# Fitting a minibinder to a bacterial nucleotidyl transferase domain

The surface in question runs across a short helix, a strand and the loops beside them, mixing exposed hydrophobic side chains with charged groups and accessible backbone. It belongs to a bacterial polymerase nucleotidyl transferase domain-containing protein, and the candidate for covering it is a helical minibinder of 69 residues.

Target sequence: MRRTDILNVLRQHLPMLRERFGVRELAVFGSTARDEASDRSDIDVLVTFETGAHVGFFKLAELKDFLEGALGMPVDLLTPASLHPRIRDRVLKEAVRAG

Starting binder: SSPYELLNWAALFWDEFSEEEREEIREQAEELREVAEEILERYRDDPDKGINARYWAESFLARPEELAQ

The predicted pose of the binder on its target:
Amino acid sequence: MRRTDILNVLRQHLPMLRERFGVRELAVFGSTARDEASDRSDIDVLVTFETGAHVGFFKLAELKDFLEGALGMPVDLLTPASLHPRIRDRVLKEAVRAG
Amino acid sequence: SSPYELLNWAALFWDEFSEEEREEIREQAEELREVAEEILERYRDDPDKGINARYWAESFLARPEELAQ
Repeated sequence: MRRTDILNVLRQHLPMLRERFGVRELAVFGSTARDEASDRSDIDVLVTFETGAHVGFFKLAELKDFLEGALGMPVDLLTPASLHPRIRDRVLKEAVRAG
Repeated sequence: SSPYELLNWAALFWDEFSEEEREEIREQAEELREVAEEILERYRDDPDKGINARYWAESFLARPEELAQ
């Protein structure tokens, strides 16, 4: 799946993701962002949530399952806080936002 | 969820989880501990590899005793 296809799927669902999960921003990073992913690659997704949204284990698991269903590929779902501080700025600069 | 993803979430979002969510993580705590220790051993001699995985493993293992049990 090409980067453009992945971003289009994410953008297509973004209004519902905002409403149901409190998603503020979604982006892809890693090999997907560089358009170097294979069909067997996991898709690396960064998510941020609206201020005041409760971020719980079940919400994260449900969001991940939804994204995997929509993309038909495994998803690694992370937040900026998940990234090691030493590489965080680099990853955020390479990330390609869906919205 | 992959063991690496659960390790990340448990290590960095523990304080955000409900008691029900924490119990789910506790049920997997021994497996997650074994994964974390394997990650640290795998990358012991290569500081430039596994930066995020090592970060998650170290963060998980440093958590309060209730997670490490």

All structures and outcomes here are predictions from a model, and none has been checked by experiment. Each trial adds mutations to the best binder so far, called the template, and is judged against it. The first template is the starting binder, which the model cannot place on the target with confidence.

Trial 1. L12F and N52Q give a predicted gain. The binder now has a defined pose. F12, on its first helix, rests against target A81 and S82. Q52, on its third, hydrogen-bonds to the backbone of target S82 and H84 and touches L83 and I87. Glutamine's extra carbon may be what lets the amide reach that backbone, though the credit cannot be split between the mutations. This becomes the template.

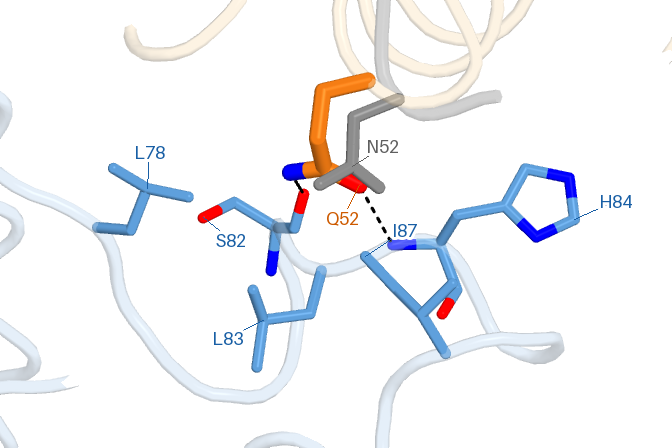
N52Q beside target L78, S82, L83, H84 and I87, with the old side chain in gray, the new one in orange and target residues in blue. These views use one predicted model apiece and draw its polar contacts as dashes; only those that persist from model to model count as bonds in the text.

Trial 2. Y4F, L6Y and W9F, all in the first helix, produce a large predicted loss. No reliable pose remains. In the template, Y4 has no lasting contact, L6 leans on target F57, and W9 spans target F57, L60, A61 and K64. Shrinking that broad indole ring is a plausible cause, but it is not tested alone. The template stays.

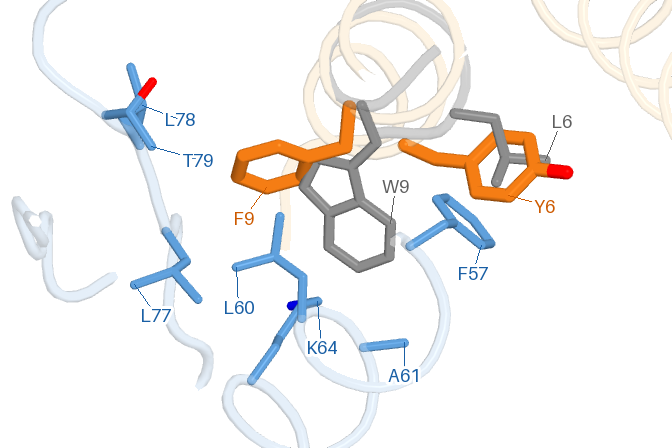
W9F and L6Y near target F57, L60, A61, K64 and L77.

Trial 3. With S1N, F12Y, F17Y and E24D, the predicted loss is large. The pose becomes uncertain. Binder S1 has no stable contact and E24 only grazes target F57, whereas F12 lies on target A81 and S82, and F17, in a loop, covers target G56 and F57. Each tyrosine adds a hydroxyl that needs room and a partner, which these spots may not offer. None is kept.

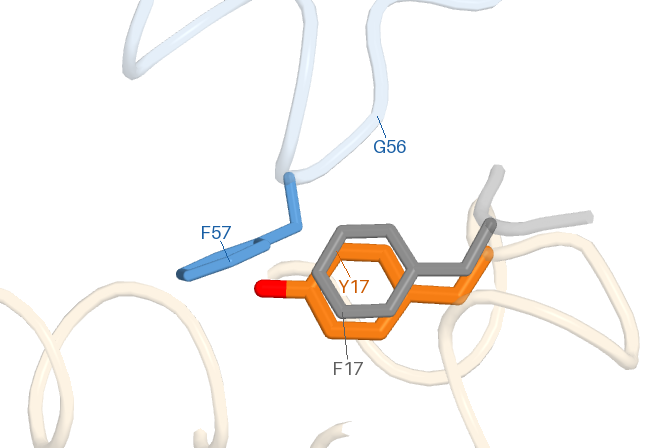
F17Y next to target G56 and F57.

Trial 4. E20D and E21I, in the second helix, lead to a predicted loss. The shorter D20 no longer reaches target F58. Binder E21 had lain along target G56, F57 and F58, hydrogen-bonding to the backbone of the phenylalanines; I21 touches only G56. Isoleucine's side chain cannot accept hydrogen bonds, and new contacts elsewhere, including binder N8 to target S82, apparently do not compensate. The template is unchanged.

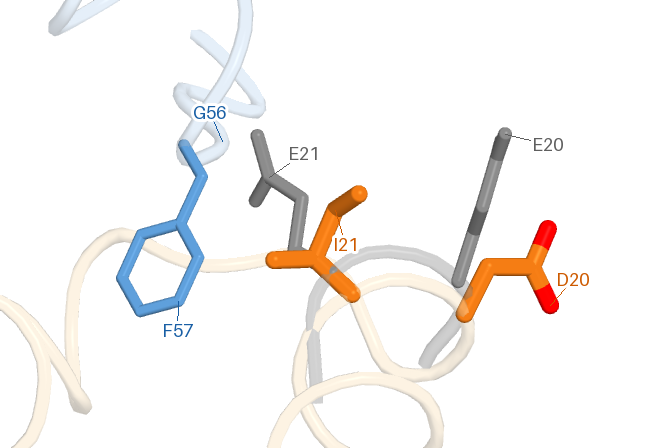
E21I and E20D near target G56 and F57, with the old binder laid onto the new pose.

Trial 5. F17M together with E21N brings a large predicted loss. The model can no longer settle on a placement. Both positions face the stretch around target G56 and F57: methionine replaces a flat ring with a flexible chain, and asparagine replaces a carboxylate with a shorter, neutral amide. Backbone NH groups at the start of a helix often favor a negative partner, so the missing charge may matter. Both are dropped.

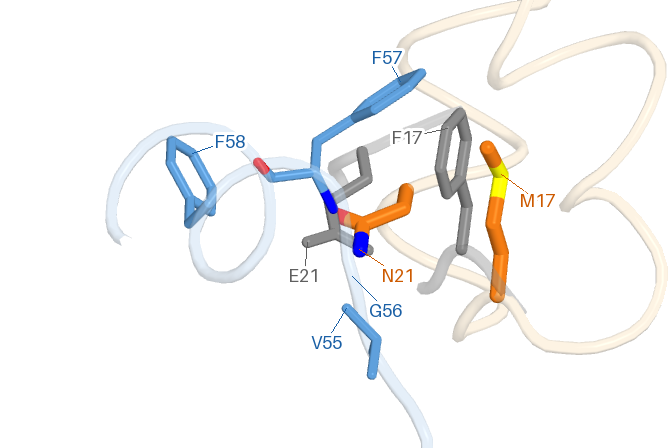
E21N and F17M alongside target V55, G56, F57 and F58.

Trial 6. For F17L and Y55H, the outcome is a large predicted loss. There is no dependable pose to inspect. In the template, binder Y55 extends from the third helix over target S82 through P85 and hydrogen-bonds to target R88 and the A81 backbone. Histidine is smaller and more polar, so it may cover this loop poorly, although F17 loses its ring at the same time. The template stands.

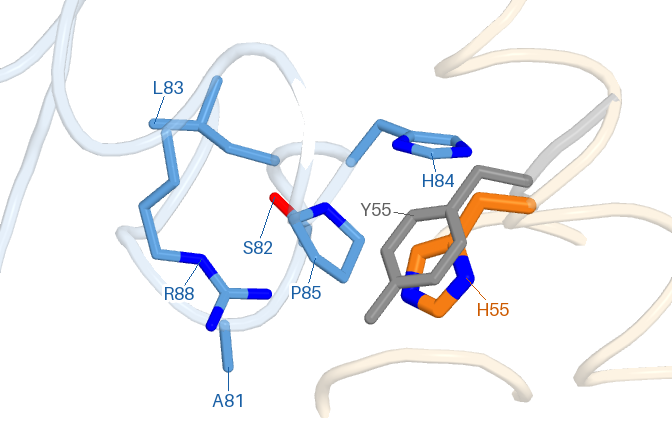
Y55H by target A81 through P85 and R88, with the variant laid onto the earlier design's pose.

Trial 7. W9F and E21D result in a predicted loss. Binder F9 keeps target F57 and L60 but gives up A61 and K64. D21 still lies along target G56 through F58 and bonds to the F57 backbone, but not to that of F58. Each replacement does part of its predecessor's job, and either shortfall could explain the result. Neither is retained.

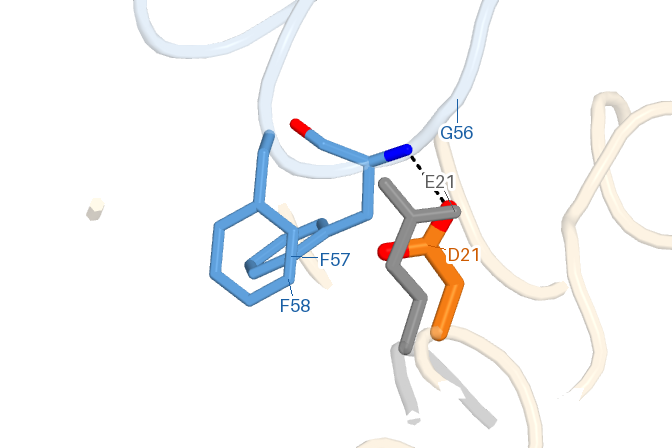
E21D against target G56, F57 and F58.

Trial 8. F17W and I51Y leave the prediction essentially unchanged. Binder W17 loses steady contact with the target, while Y51, on the third helix, adds target R86 and I87 to the H84 that isoleucine touched. These effects may cancel, or the contacts at position 17 may be dispensable. With no gain, the template stays.

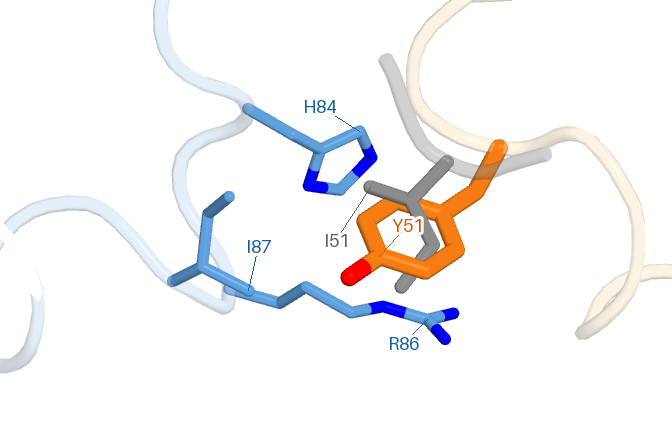
I51Y beside target H84, R86 and I87.

Trial 9. F12Y, E16K and E24Q add up to a predicted loss. The binder's position becomes doubtful. E16K reverses the charge of a first-helix residue that hydrogen-bonded to target H54, and E24Q neutralizes one that only brushed target F57. As in trial 3, tyrosine at position 12 accompanies a lost pose, suggesting that its hydroxyl fits badly by target A81 and S82, without isolating it. All are discarded.

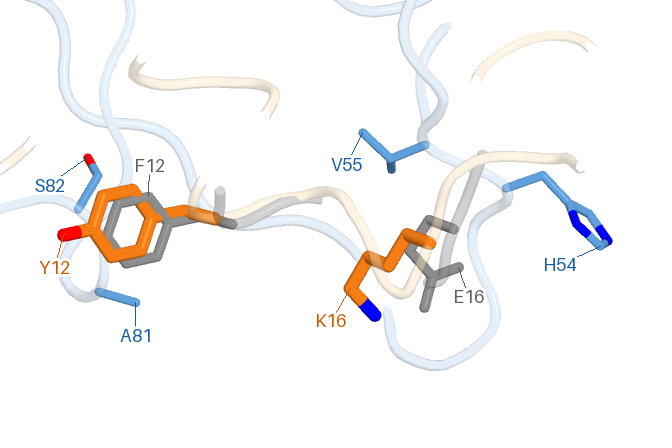
F12Y and E16K near target H54, V55, A81 and S82.

Trial 10. E5V and Y55R cause a large predicted loss. No trustworthy pose emerges. Valine removes the salt bridge from binder E5, on the first helix, to target K64. Arginine takes away the ring lying on the target's S82 to P85 stretch and puts a positive charge near target R88. Either could be damaging, and the template is kept.

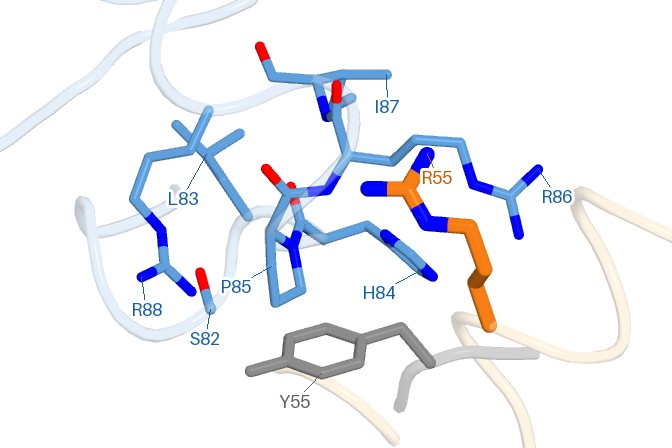
Y55R along target S82 through R88, with the variant laid onto the earlier design's pose.

Trial 11. E16L, F17R, E20D and Y55W make no appreciable predicted difference. Binder L16 and D20 lose their contacts, R17 only skims target H54, and E21 lets go of the target F57 and F58 backbone. W55 retains target A81, S82, H84 and P85, while binder N8 gains a bond to target S82 and I25 meets F57. A large aromatic seems acceptable at 55, but the contacts do not explain why so much else can go. Nothing is carried forward.

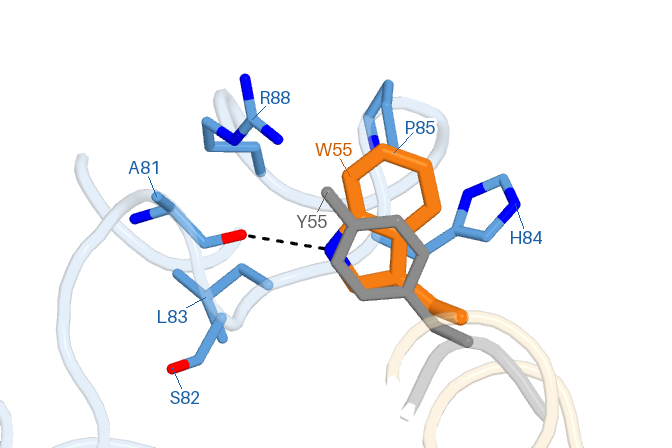
Y55W over target A81 through P85 and R88.

Trial 12. L6Y, N8V, D48E and A53K yield a predicted gain. Binder V8 rests on target L78, a hydrophobic pairing, where asparagine only grazed L77 and S82. Y6 keeps target F57, E48 preserves the salt bridge to target R86, and K53 makes no lasting contact. Elsewhere, binder E5 gains a bond to the target L77 backbone and binder R54 is no longer close to the like-charged R86, though Y55 loses its hydrogen bonds. Any of these could contribute, and all four mutations enter the template.

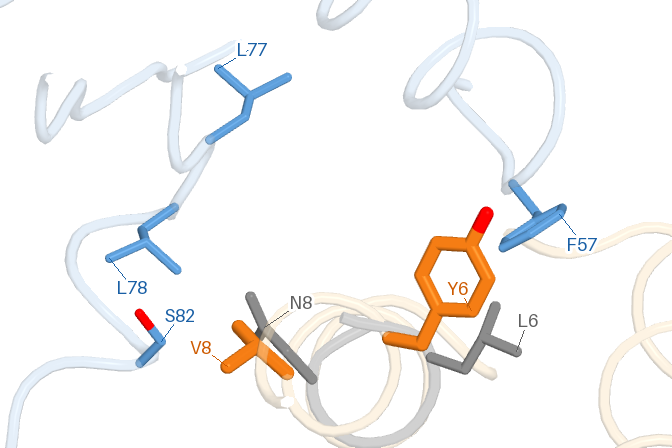
N8V and L6Y near target F57, L77, L78 and S82.

Trial 13. From S2P, E21D and I25V comes a large predicted gain. D21 now bonds to the backbone of target F57 and F58, as glutamate did, and V25 stays on F57. P2 gives up serine's faint contacts, while binder Y4 gains a hydrogen bond to target D76 and F13 reaches target V55. Shorter, less flexible side chains may seat the binder more neatly. Aspartate clearly can serve at 21, which points suspicion at W9F in trial 7. This is the new template.

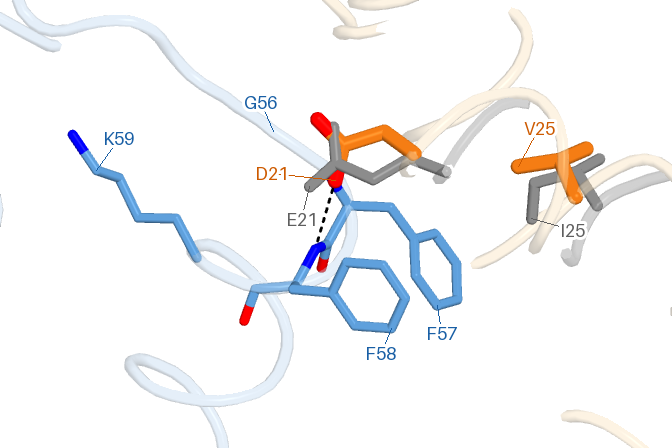
E21D and I25V facing target G56, F57, F58 and K59.

Trial 14. E16F, F17I, I51S and Y55L show a large predicted loss. The pose is no longer well defined. In the template, binder E16 touches target V55 and F17 covers target G56, F57 and L60, while I51 and Y55 together blanket target S82 through I87. Serine and leucine offer that loop much less surface, a possible cause among several. The set is rejected.

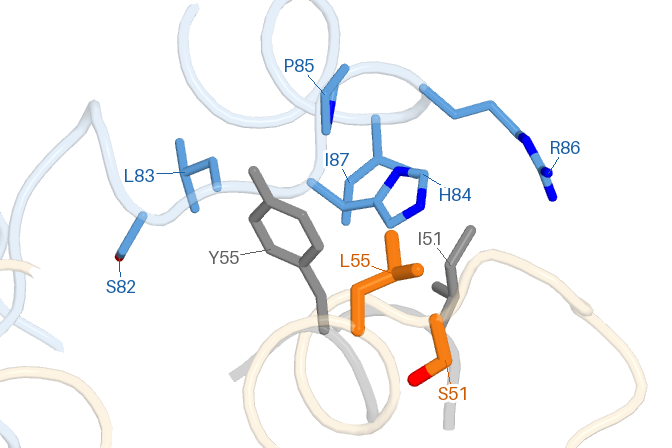
Y55L and I51S by target S82 through I87, with the variant laid onto the earlier design's pose.

Trial 15. E5D with V25N registers a large predicted loss. Binder D5 keeps the salt bridge to target K64 and stays near the like-charged D76, but no longer bonds to the L77 backbone. N25 still touches target F57, now with a polar amide against the ring. Binder Y4 and F13 also slip off target D76 and V55. The right charge at position 5 may not suffice without glutamate's reach, though V25N could share the blame. The template remains.

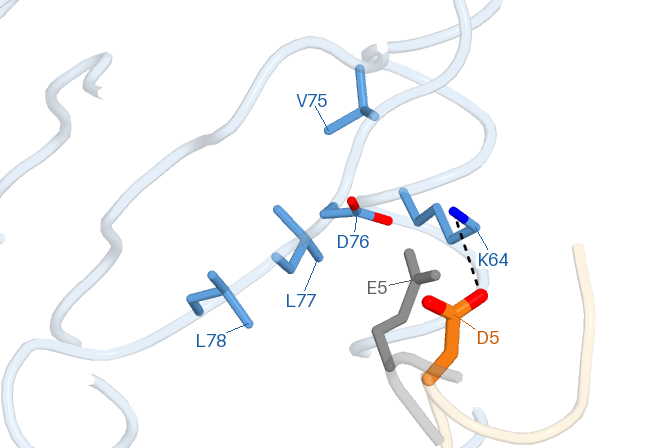
E5D among target K64, V75, D76, L77 and L78.

Trial 16. Y4F and F13S deliver a predicted gain. F4 stays against target D76 without tyrosine's hydrogen bond, and S13 abandons phenylalanine's contacts with target F49, V55, L60 and T79. Binder P3 picks up target K64, but F12, E16 and F17 all shed contacts. The contacts do not account for the improvement; perhaps the bulky F13 crowded the interface. Both mutations join the template.

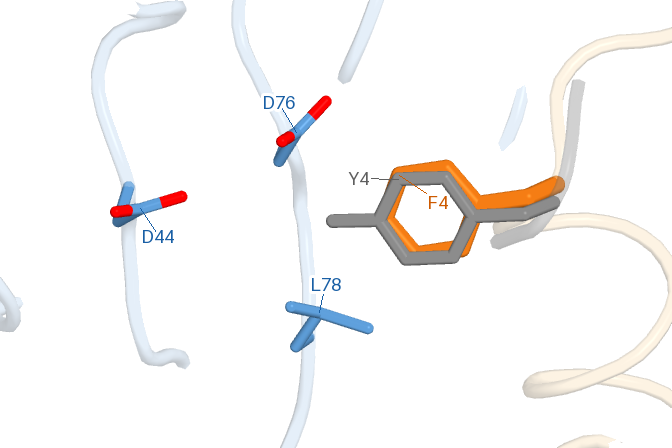
Y4F near target D44, D76 and L78.

Trial 17. W9L and Y55W incur a large predicted loss. The model loses confidence in the pose. In the template, binder W9 contacts target F57, L60, A61, K64 and L77 and hydrogen-bonds to the L77 backbone. Leucine has neither that breadth nor a ring NH to donate. Since Y55W was tolerated in trial 11, on an earlier template, W9L is the likelier cause. Neither is adopted.

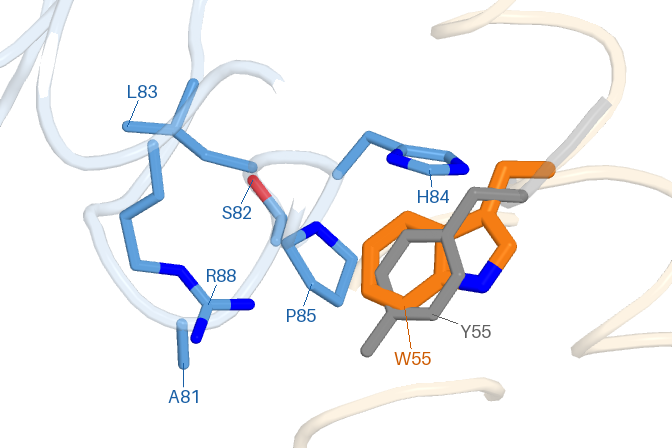
Y55W next to target A81 through P85 and R88.

Trial 18. E5I, F17L and E24G end in a large predicted loss. Binder I5 still touches target K64 but forms neither the salt bridge nor the L77 backbone bond, and relief from the like charge of D76 apparently does not make up for this. L17 keeps only target F57, and G24, a poor helix former, leaves F57 and F58. Binder P3, F4 and V8 lose contacts too, suggesting that the first helix loosens. The template holds.

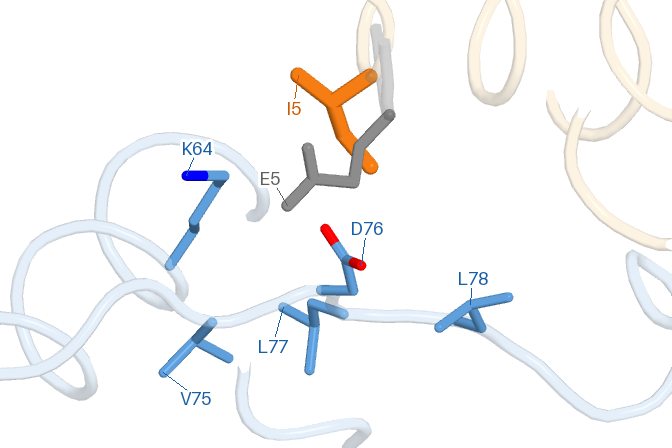
E5I beside target K64, V75, D76, L77 and L78.

The best design overall is the one from trial 16, a large predicted gain over the start, with a confidently modelled interface. It carries S2P, Y4F, L6Y, N8V, L12F, F13S, E21D, I25V, D48E, N52Q and A53K.

Final binder: SPPFEYLVWAAFSWDEFSEEDREEVREQAEELREVAEEILERYRDDPEKGIQKRYWAESFLARPEELAQ

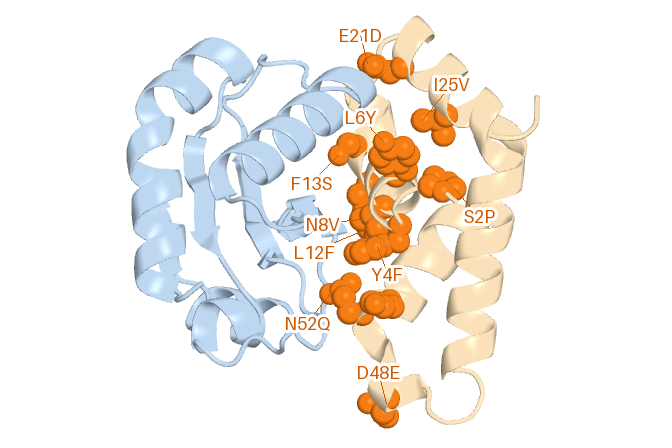
The whole final complex, with the target in pale blue, the binder in pale orange and side chains that differ from the start as orange spheres.

What does this target want? Mutations always came in groups, so each preference is an inference. On the binder's first helix, the predictions favor tryptophan at 9, spanning the target's F57 to K64 helix and bonding to the L77 backbone, and glutamate at 5, reaching both target K64 and that backbone. Every trial that replaced either was a predicted loss. Valine at 8 suits target L78, phenylalanine at 12 suits target S82, and position 13 can be small.

On the second helix, the predictions favor an acid at binder position 21 for the backbone of target F57 and F58, with nonpolar side chains around the F57 ring, such as binder V25 and the loop's F17. Position 17 seems negotiable, since variants with tryptophan or arginine there held level. On the third helix, they favor glutamine at 52 for the target S82 and H84 backbone, a large aromatic at 55 over the target's S82 to P85 stretch, a hydrophobic residue at 51, and an acid at 48 opposite target R86. Binder W56, never varied, also contacts target L78 and S82.

The predictions argue against shrinking binder position 9, shortening or neutralizing 5, adding a hydroxyl at 12, removing the charge at 21, and putting histidine, arginine or leucine at 55.